# Editing a nanobody against the sulfur carrier subunit of molybdopterin synthase

The target is the sulfur carrier subunit of molybdopterin synthase from Bacillaceae, a small protein that delivers sulfur during molybdenum cofactor biosynthesis.

Target sequence: MNRILFFAGLKEQIGEGEWSFDAAGLTVEDLKETVRQEFGVEQVMTSMTAVNEEFAQKETIVKEGDTIAFIPPVSGG

The binder is a 115-residue nanobody, numbered sequentially along its chain rather than by an antibody convention.

Starting design: QVQLVESGGGLVQAGGSLRLSCAASGFTVSSRIMYWYRQAPGKEREWVAAISASSGGTEYADSVKGRFTISRDNAKNTVYLQMNSLKPEDTAVYYCYVYIGGEYWGQGTQVTVSA

The site on the target includes the strand residues Leu5, Phe7, Met48, Ala50 and Ile71, which form a nonpolar surface, and the helical residue Lys11. It also takes in a loop bearing Glu53, Glu54 and Phe55, and the C-terminal tail from Pro72 to Gly77.

Every structure and every effect on binding described here is computed from a model of the interface, and none is measured. Each variant is made from the best design so far, the incumbent, and compared with it. All edits are to the binder.

1. Ile33→Lys, in CDR1, is predicted to be deleterious. In the starting design, Ile33 rests against target Glu53 and Phe55 and hydrogen-bonds to Glu53 through its backbone. A lysine near a glutamate might seem attractive, but the variant cannot be placed reliably on the target, so its contacts are unknown. A plausible inference is that a long, charged side chain is a poor substitute for a compact hydrocarbon beside the phenylalanine ring. The starting design remains the incumbent.

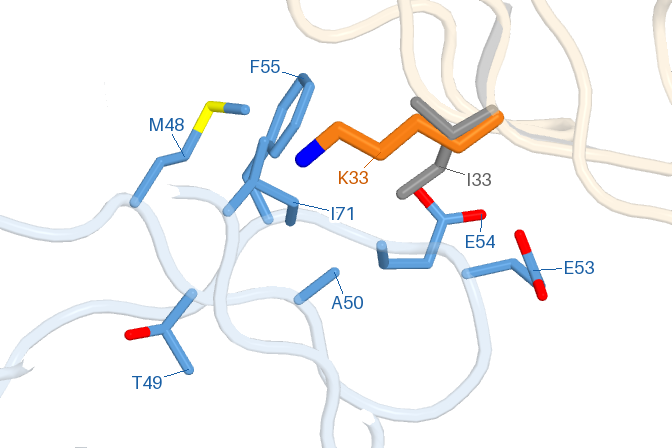
Ile33→Lys laid onto the earlier design's pose near target Glu53, Glu54 and Phe55, with the old side chain in gray, the new one in orange and target residues in blue. Throughout, dashed lines are the polar contacts of just the one model drawn; the text counts only contacts that most of the models share.

2. Ile33→Val/Ala53→Gly, spanning CDR1 and CDR2, is predicted to be neutral. Valine is one carbon smaller than isoleucine but still branched and nonpolar, and it keeps both the backbone hydrogen bond to target Glu53 and the contacts with Glu53 and Phe55. Gly53 gives up alanine's packing against Glu53 while preserving the bond between the two backbones. The pair of smaller residues is tolerated but is not carried forward.

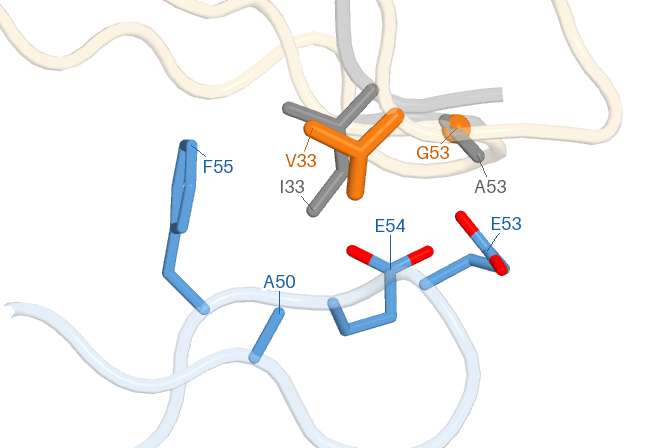
Ile33→Val/Ala53→Gly with target Ala50, Glu53, Glu54 and Phe55.

3. Ala53→Gly alone also leaves predicted binding about the same. Again the packing against target Glu53 disappears and the main-chain hydrogen bond survives. With the edit isolated, the alanine methyl group appears to contribute little. The incumbent keeps Ala53.

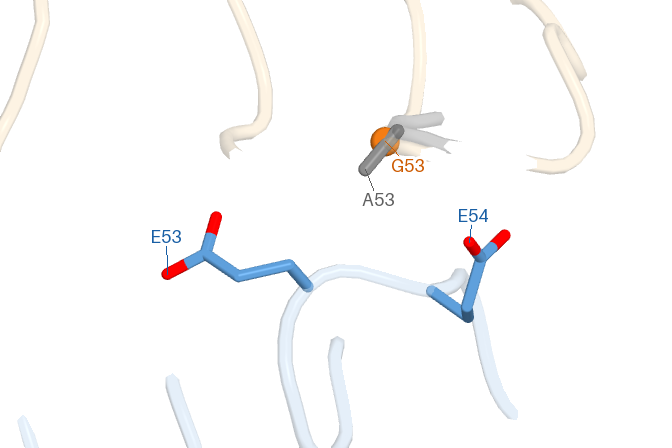
Ala53→Gly beside target Glu53 and Glu54.

4. Ser54→His, in CDR2, makes no appreciable difference to predicted binding. Ser54 hydrogen-bonds to target Glu54 through both its backbone and its hydroxyl, whereas histidine only grazes that residue. The bonds may be dispensable because the binder's Ser52 and Ser55 also engage the same glutamate. The incumbent is unchanged.

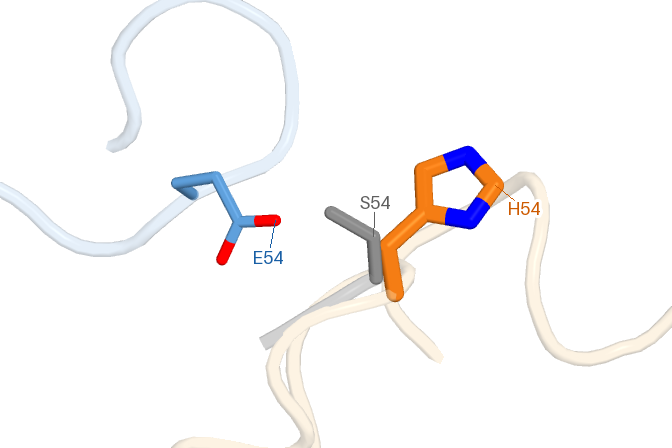
Ser54→His beside target Glu54.

5. The CDR2 variant Ala50→Trp/Ser55→His is predicted to bind worse. In the incumbent, the binder's Ala50 lies against target Phe55, and Ser55 hydrogen-bonds to target Glu54 through backbone and side chain. The variant has no dependable modelled arrangement. Tryptophan could crowd a space that suits a methyl group, and histidine could disturb the bonds to the glutamate, but the two effects cannot be separated. Neither edit is kept.

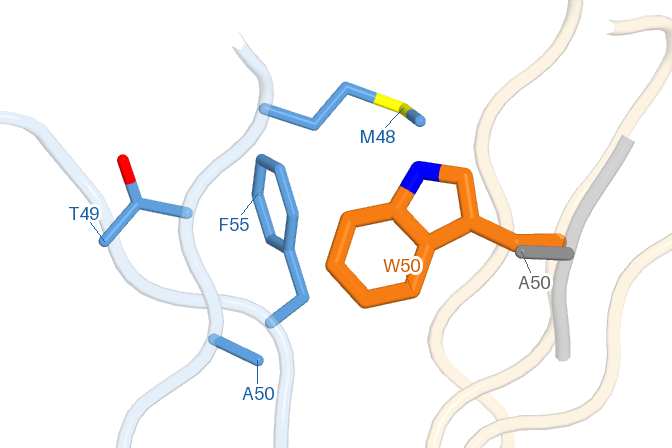
Ala50→Trp with target Met48, Thr49, Ala50 and Phe55.

6. Tyr35→Ile, assigned here to CDR1, is predicted to be strongly beneficial. Both tyrosine and isoleucine contact target Phe7 and Ile71, so the partners at this position stay the same. The gains appear elsewhere: the binder's Arg32 forms a salt bridge with target Glu53, and its Tyr97 and Glu103 hydrogen-bond to the backbone of target Ala8. A smaller, wholly nonpolar side chain may fit this hydrophobic surface better and let the surrounding residues settle against the target. This variant becomes the incumbent.

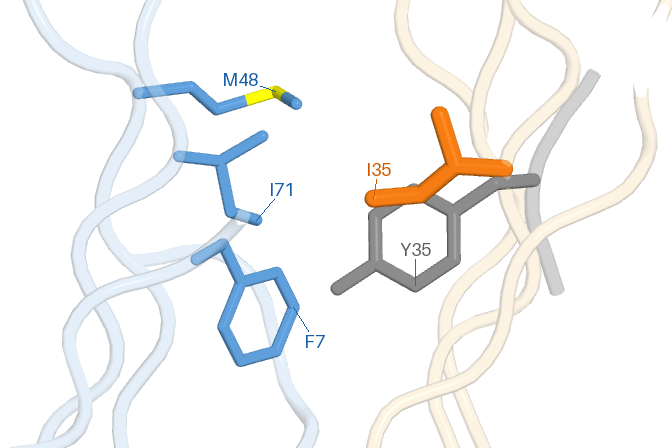
Tyr35→Ile with target Phe7, Met48 and Ile71.

7. With Ile33→Arg, the nanobody is predicted to bind far worse. Ile33 now touches target Ala50 as well as Glu53 and Phe55, and still has its backbone bond to Glu53. The arginine variant yields no trustworthy model of the complex. Since lysine also fares poorly and valine is tolerated, the position seems to need a compact nonpolar group, despite the acidic residues nearby. Ile33 stays.

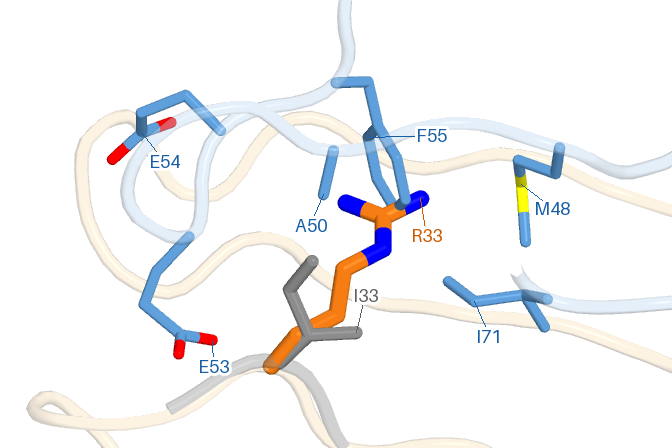
Ile33→Arg laid onto the earlier design's pose, among target Met48, Ala50, Glu53, Glu54, Phe55 and Ile71.

8. Tyr99→Phe/Ile100→Leu, in CDR3, is predicted to be deleterious. Phenylalanine lies against target Leu5 and Phe7 just as tyrosine does, and neither residue at position 100 makes a persistent contact with the target. The contacts therefore do not explain the result. The missing hydroxyl or a change in loop shape could be responsible, and both edits are discarded.

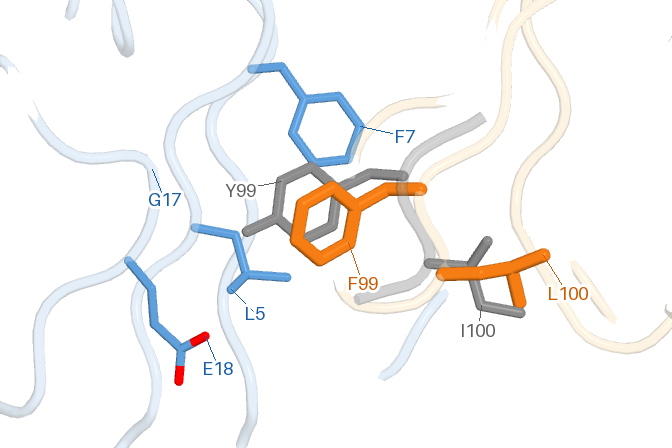
Tyr99→Phe/Ile100→Leu with target Leu5, Phe7, Gly17 and Glu18.

9. For Thr58→Val, in CDR2, the prediction is neutral. The edit exchanges a hydroxyl for a methyl group with little change of shape, and both residues only brush target Phe55. Making so peripheral a position more hydrophobic apparently offers nothing, and the incumbent retains threonine.

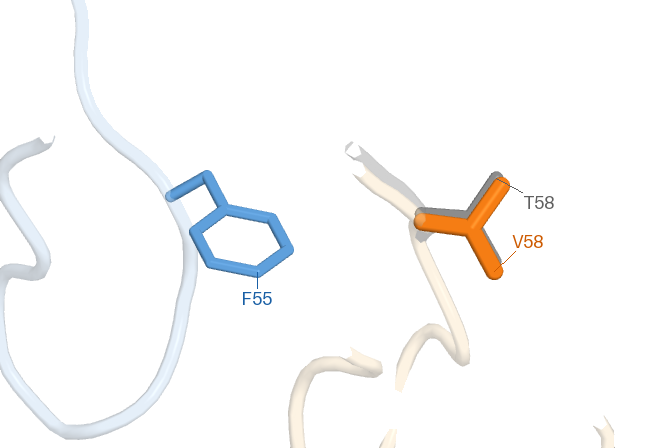
Thr58→Val near target Phe55.

10. Ser52→Thr, also in CDR2, is predicted to weaken binding. Like serine, threonine hydrogen-bonds to target Glu54 and contacts Glu54 and Phe55. Its neighbors in the binder suffer, however: Ile33 loses contact with target Phe55, Ala53 loses its packing against target Glu53, and Ser54 loses its backbone bond to target Glu54. The extra methyl group probably displaces a closely fitted loop. Ser52 is retained.

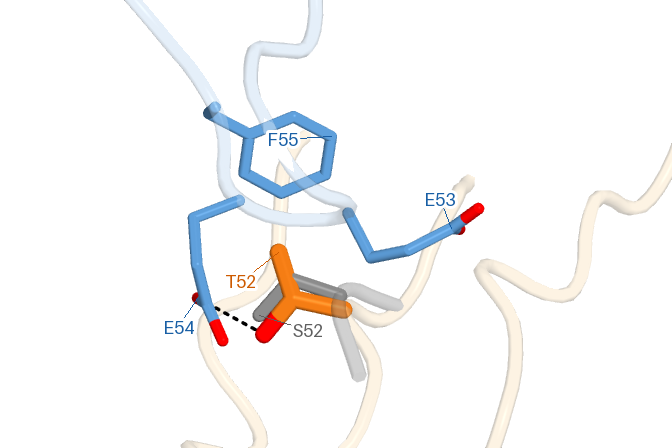
Ser52→Thr with target Glu53, Glu54 and Phe55.

11. Ser54→Asn is predicted to be neutral. The backbone hydrogen bond to target Glu54 persists, as it can without any particular side chain. Elsewhere, the binder's Tyr37 loses contact with target Ser75, at no evident cost. Position 54 thus accepts a second polar replacement, and the incumbent stands.

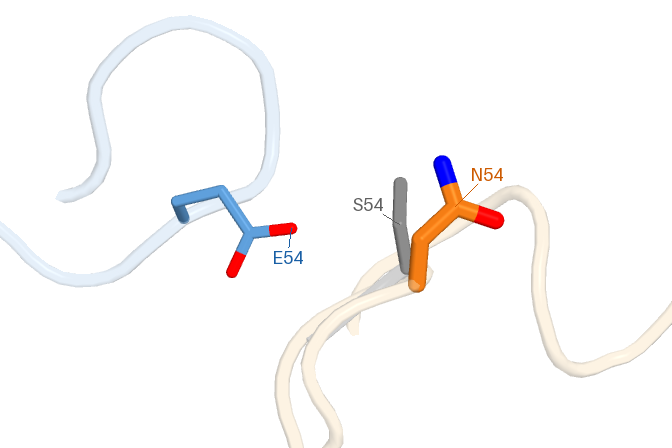
Ser54→Asn beside target Glu54.

12. Tyr97→Trp, at the base of CDR3, is predicted to be beneficial. Tyr97 contacts target Phe7 and hydrogen-bonds to the backbone of target Ala8; tryptophan keeps only the Phe7 contact. The binder's Glu103 likewise loses its bond to Ala8 and now lies against Phe7, while Ile35 loses contact with Phe7 and the binder's Ala50 gains contact with target Met48. The broader indole ring may cover Phe7 well enough to outweigh the lost hydrogen bonds. This variant is the new incumbent.

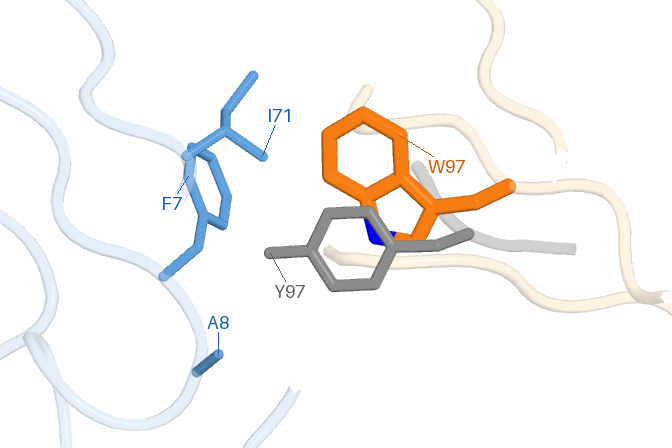
Tyr97→Trp with target Phe7, Ala8 and Ile71.

13. Ser52→Arg is predicted to be strongly deleterious. Serine's hydrogen bond to target Glu54 and its close approach to Glu54 and Phe55 give way to a complex that cannot be modelled with confidence. Arginine could in principle pair with the glutamate, but a position that already suffers with threonine probably has no room for it. The edit is dropped.

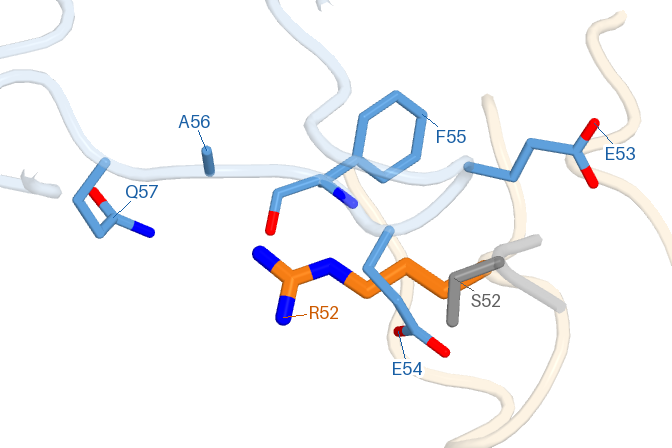
Ser52→Arg with target Glu53, Glu54, Phe55, Ala56 and Gln57.

14. The Ser52→Val variant is likewise predicted to bind far worse. It too lacks a reliable placement on the target. Valine has threonine's branched shape but no hydroxyl with which to bond to target Glu54. Together, the three replacements suggest that position 52 needs both small size and a hydrogen-bonding group. Serine stays in the incumbent.

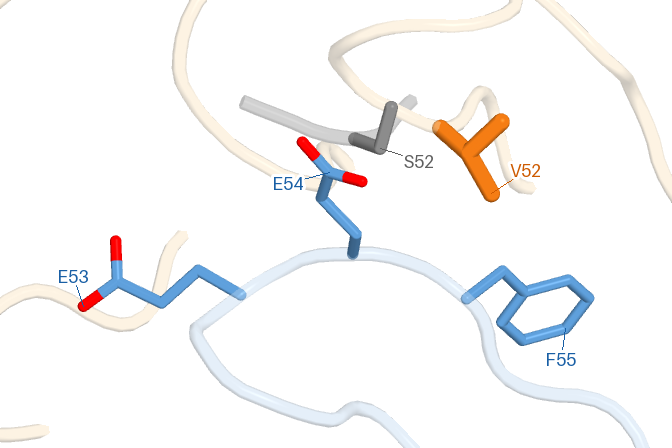
Ser52→Val with target Glu53, Glu54 and Phe55.

15. Ser54→His/Gly57→Ser, both in CDR2, is predicted to bind better. Histidine again trades serine's hydrogen bonds to target Glu54 for a glancing contact. Gly57 just reaches target Phe55, and Ser57 lightly touches both Glu54 and Phe55. These marginal contacts do not account for the gain, although replacing glycine could steady the loop. Ser54→His was neutral on the starting design, but neither edit is tested alone on this background, so the credit belongs to the pair. Both enter the incumbent.

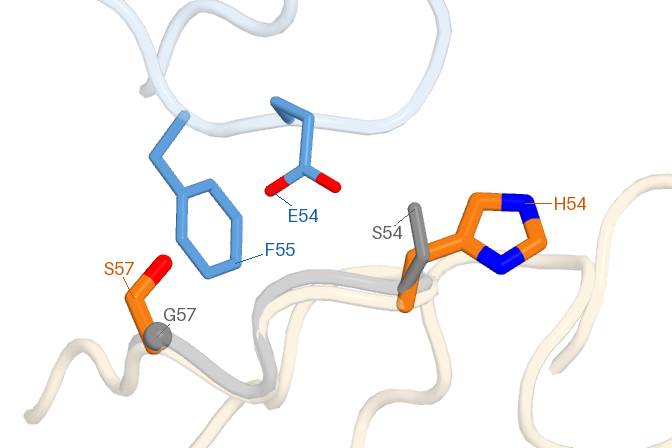
Ser54→His/Gly57→Ser with target Glu54 and Phe55.

16. Ala53→Pro is predicted to be deleterious. Proline maintains the packing against target Glu53 but loses the hydrogen bond between the backbones, consistent with its lack of an amide hydrogen. Glycine does the reverse and is neutral, which suggests that the main-chain bond matters more here than the side-chain contact. Proline may also strain the loop. Ala53 is kept.

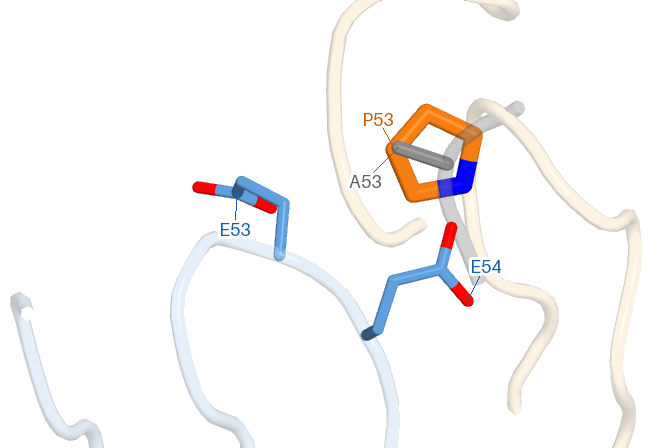
Ala53→Pro beside target Glu53 and Glu54.

The best design overall is variant 15, which carries Tyr35→Ile/Ser54→His/Gly57→Ser/Tyr97→Trp. It is predicted to bind far better than the starting design, and its interface is modelled with confidence.

Final design: QVQLVESGGGLVQAGGSLRLSCAASGFTVSSRIMIWYRQAPGKEREWVAAISAHSGSTEYADSVKGRFTISRDNAKNTVYLQMNSLKPEDTAVYYCWVYIGGEYWGQGTQVTVSA

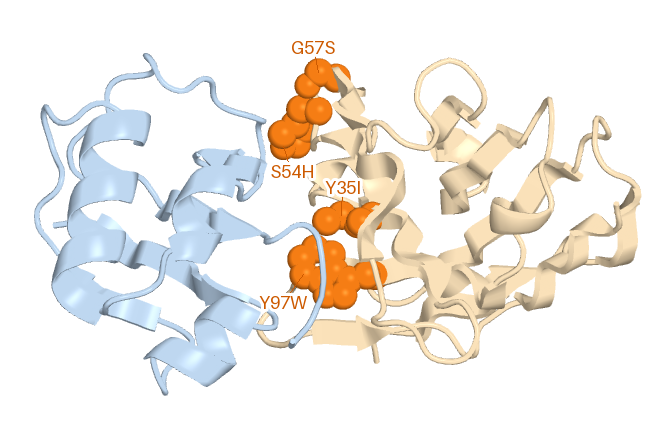
The final complex, with the target in pale blue, the binder in pale orange and the side chains that differ from the start as orange spheres.

On the target's nonpolar strand surface, the predictions favor well-fitted hydrophobic residues. Isoleucine is preferred to tyrosine at binder position 35, against target Ile71, and tryptophan to tyrosine at position 97, against target Phe7. Tyr99 covers target Leu5 and Phe7 and is best left with its neighbor Ile100, since changing them together is unfavorable.

At the target's Glu53–Glu54–Phe55 loop, the predictions favor compact side chains and available backbone groups. Binder position 33 suits isoleucine or valine, position 52 calls for serine, and position 53 takes alanine or glycine with its main-chain hydrogen bond intact. The binder's Ala50 and Glu59 lie against target Met48 and Phe55, and its Ser55 bonds to target Glu54. Positions 54 and 58 are more permissive, and His54 with Ser57 is favored as a pair. Framework residues 44 to 47 hold the target's tail, largely through hydrogen bonds involving backbone groups, although no variant tests them.

The predictions argue against long cationic side chains at binder positions 33 and 52, however inviting the neighboring glutamates look. They also disfavor branching at 52, proline at 53, and the bulky combination of Trp50 with His55.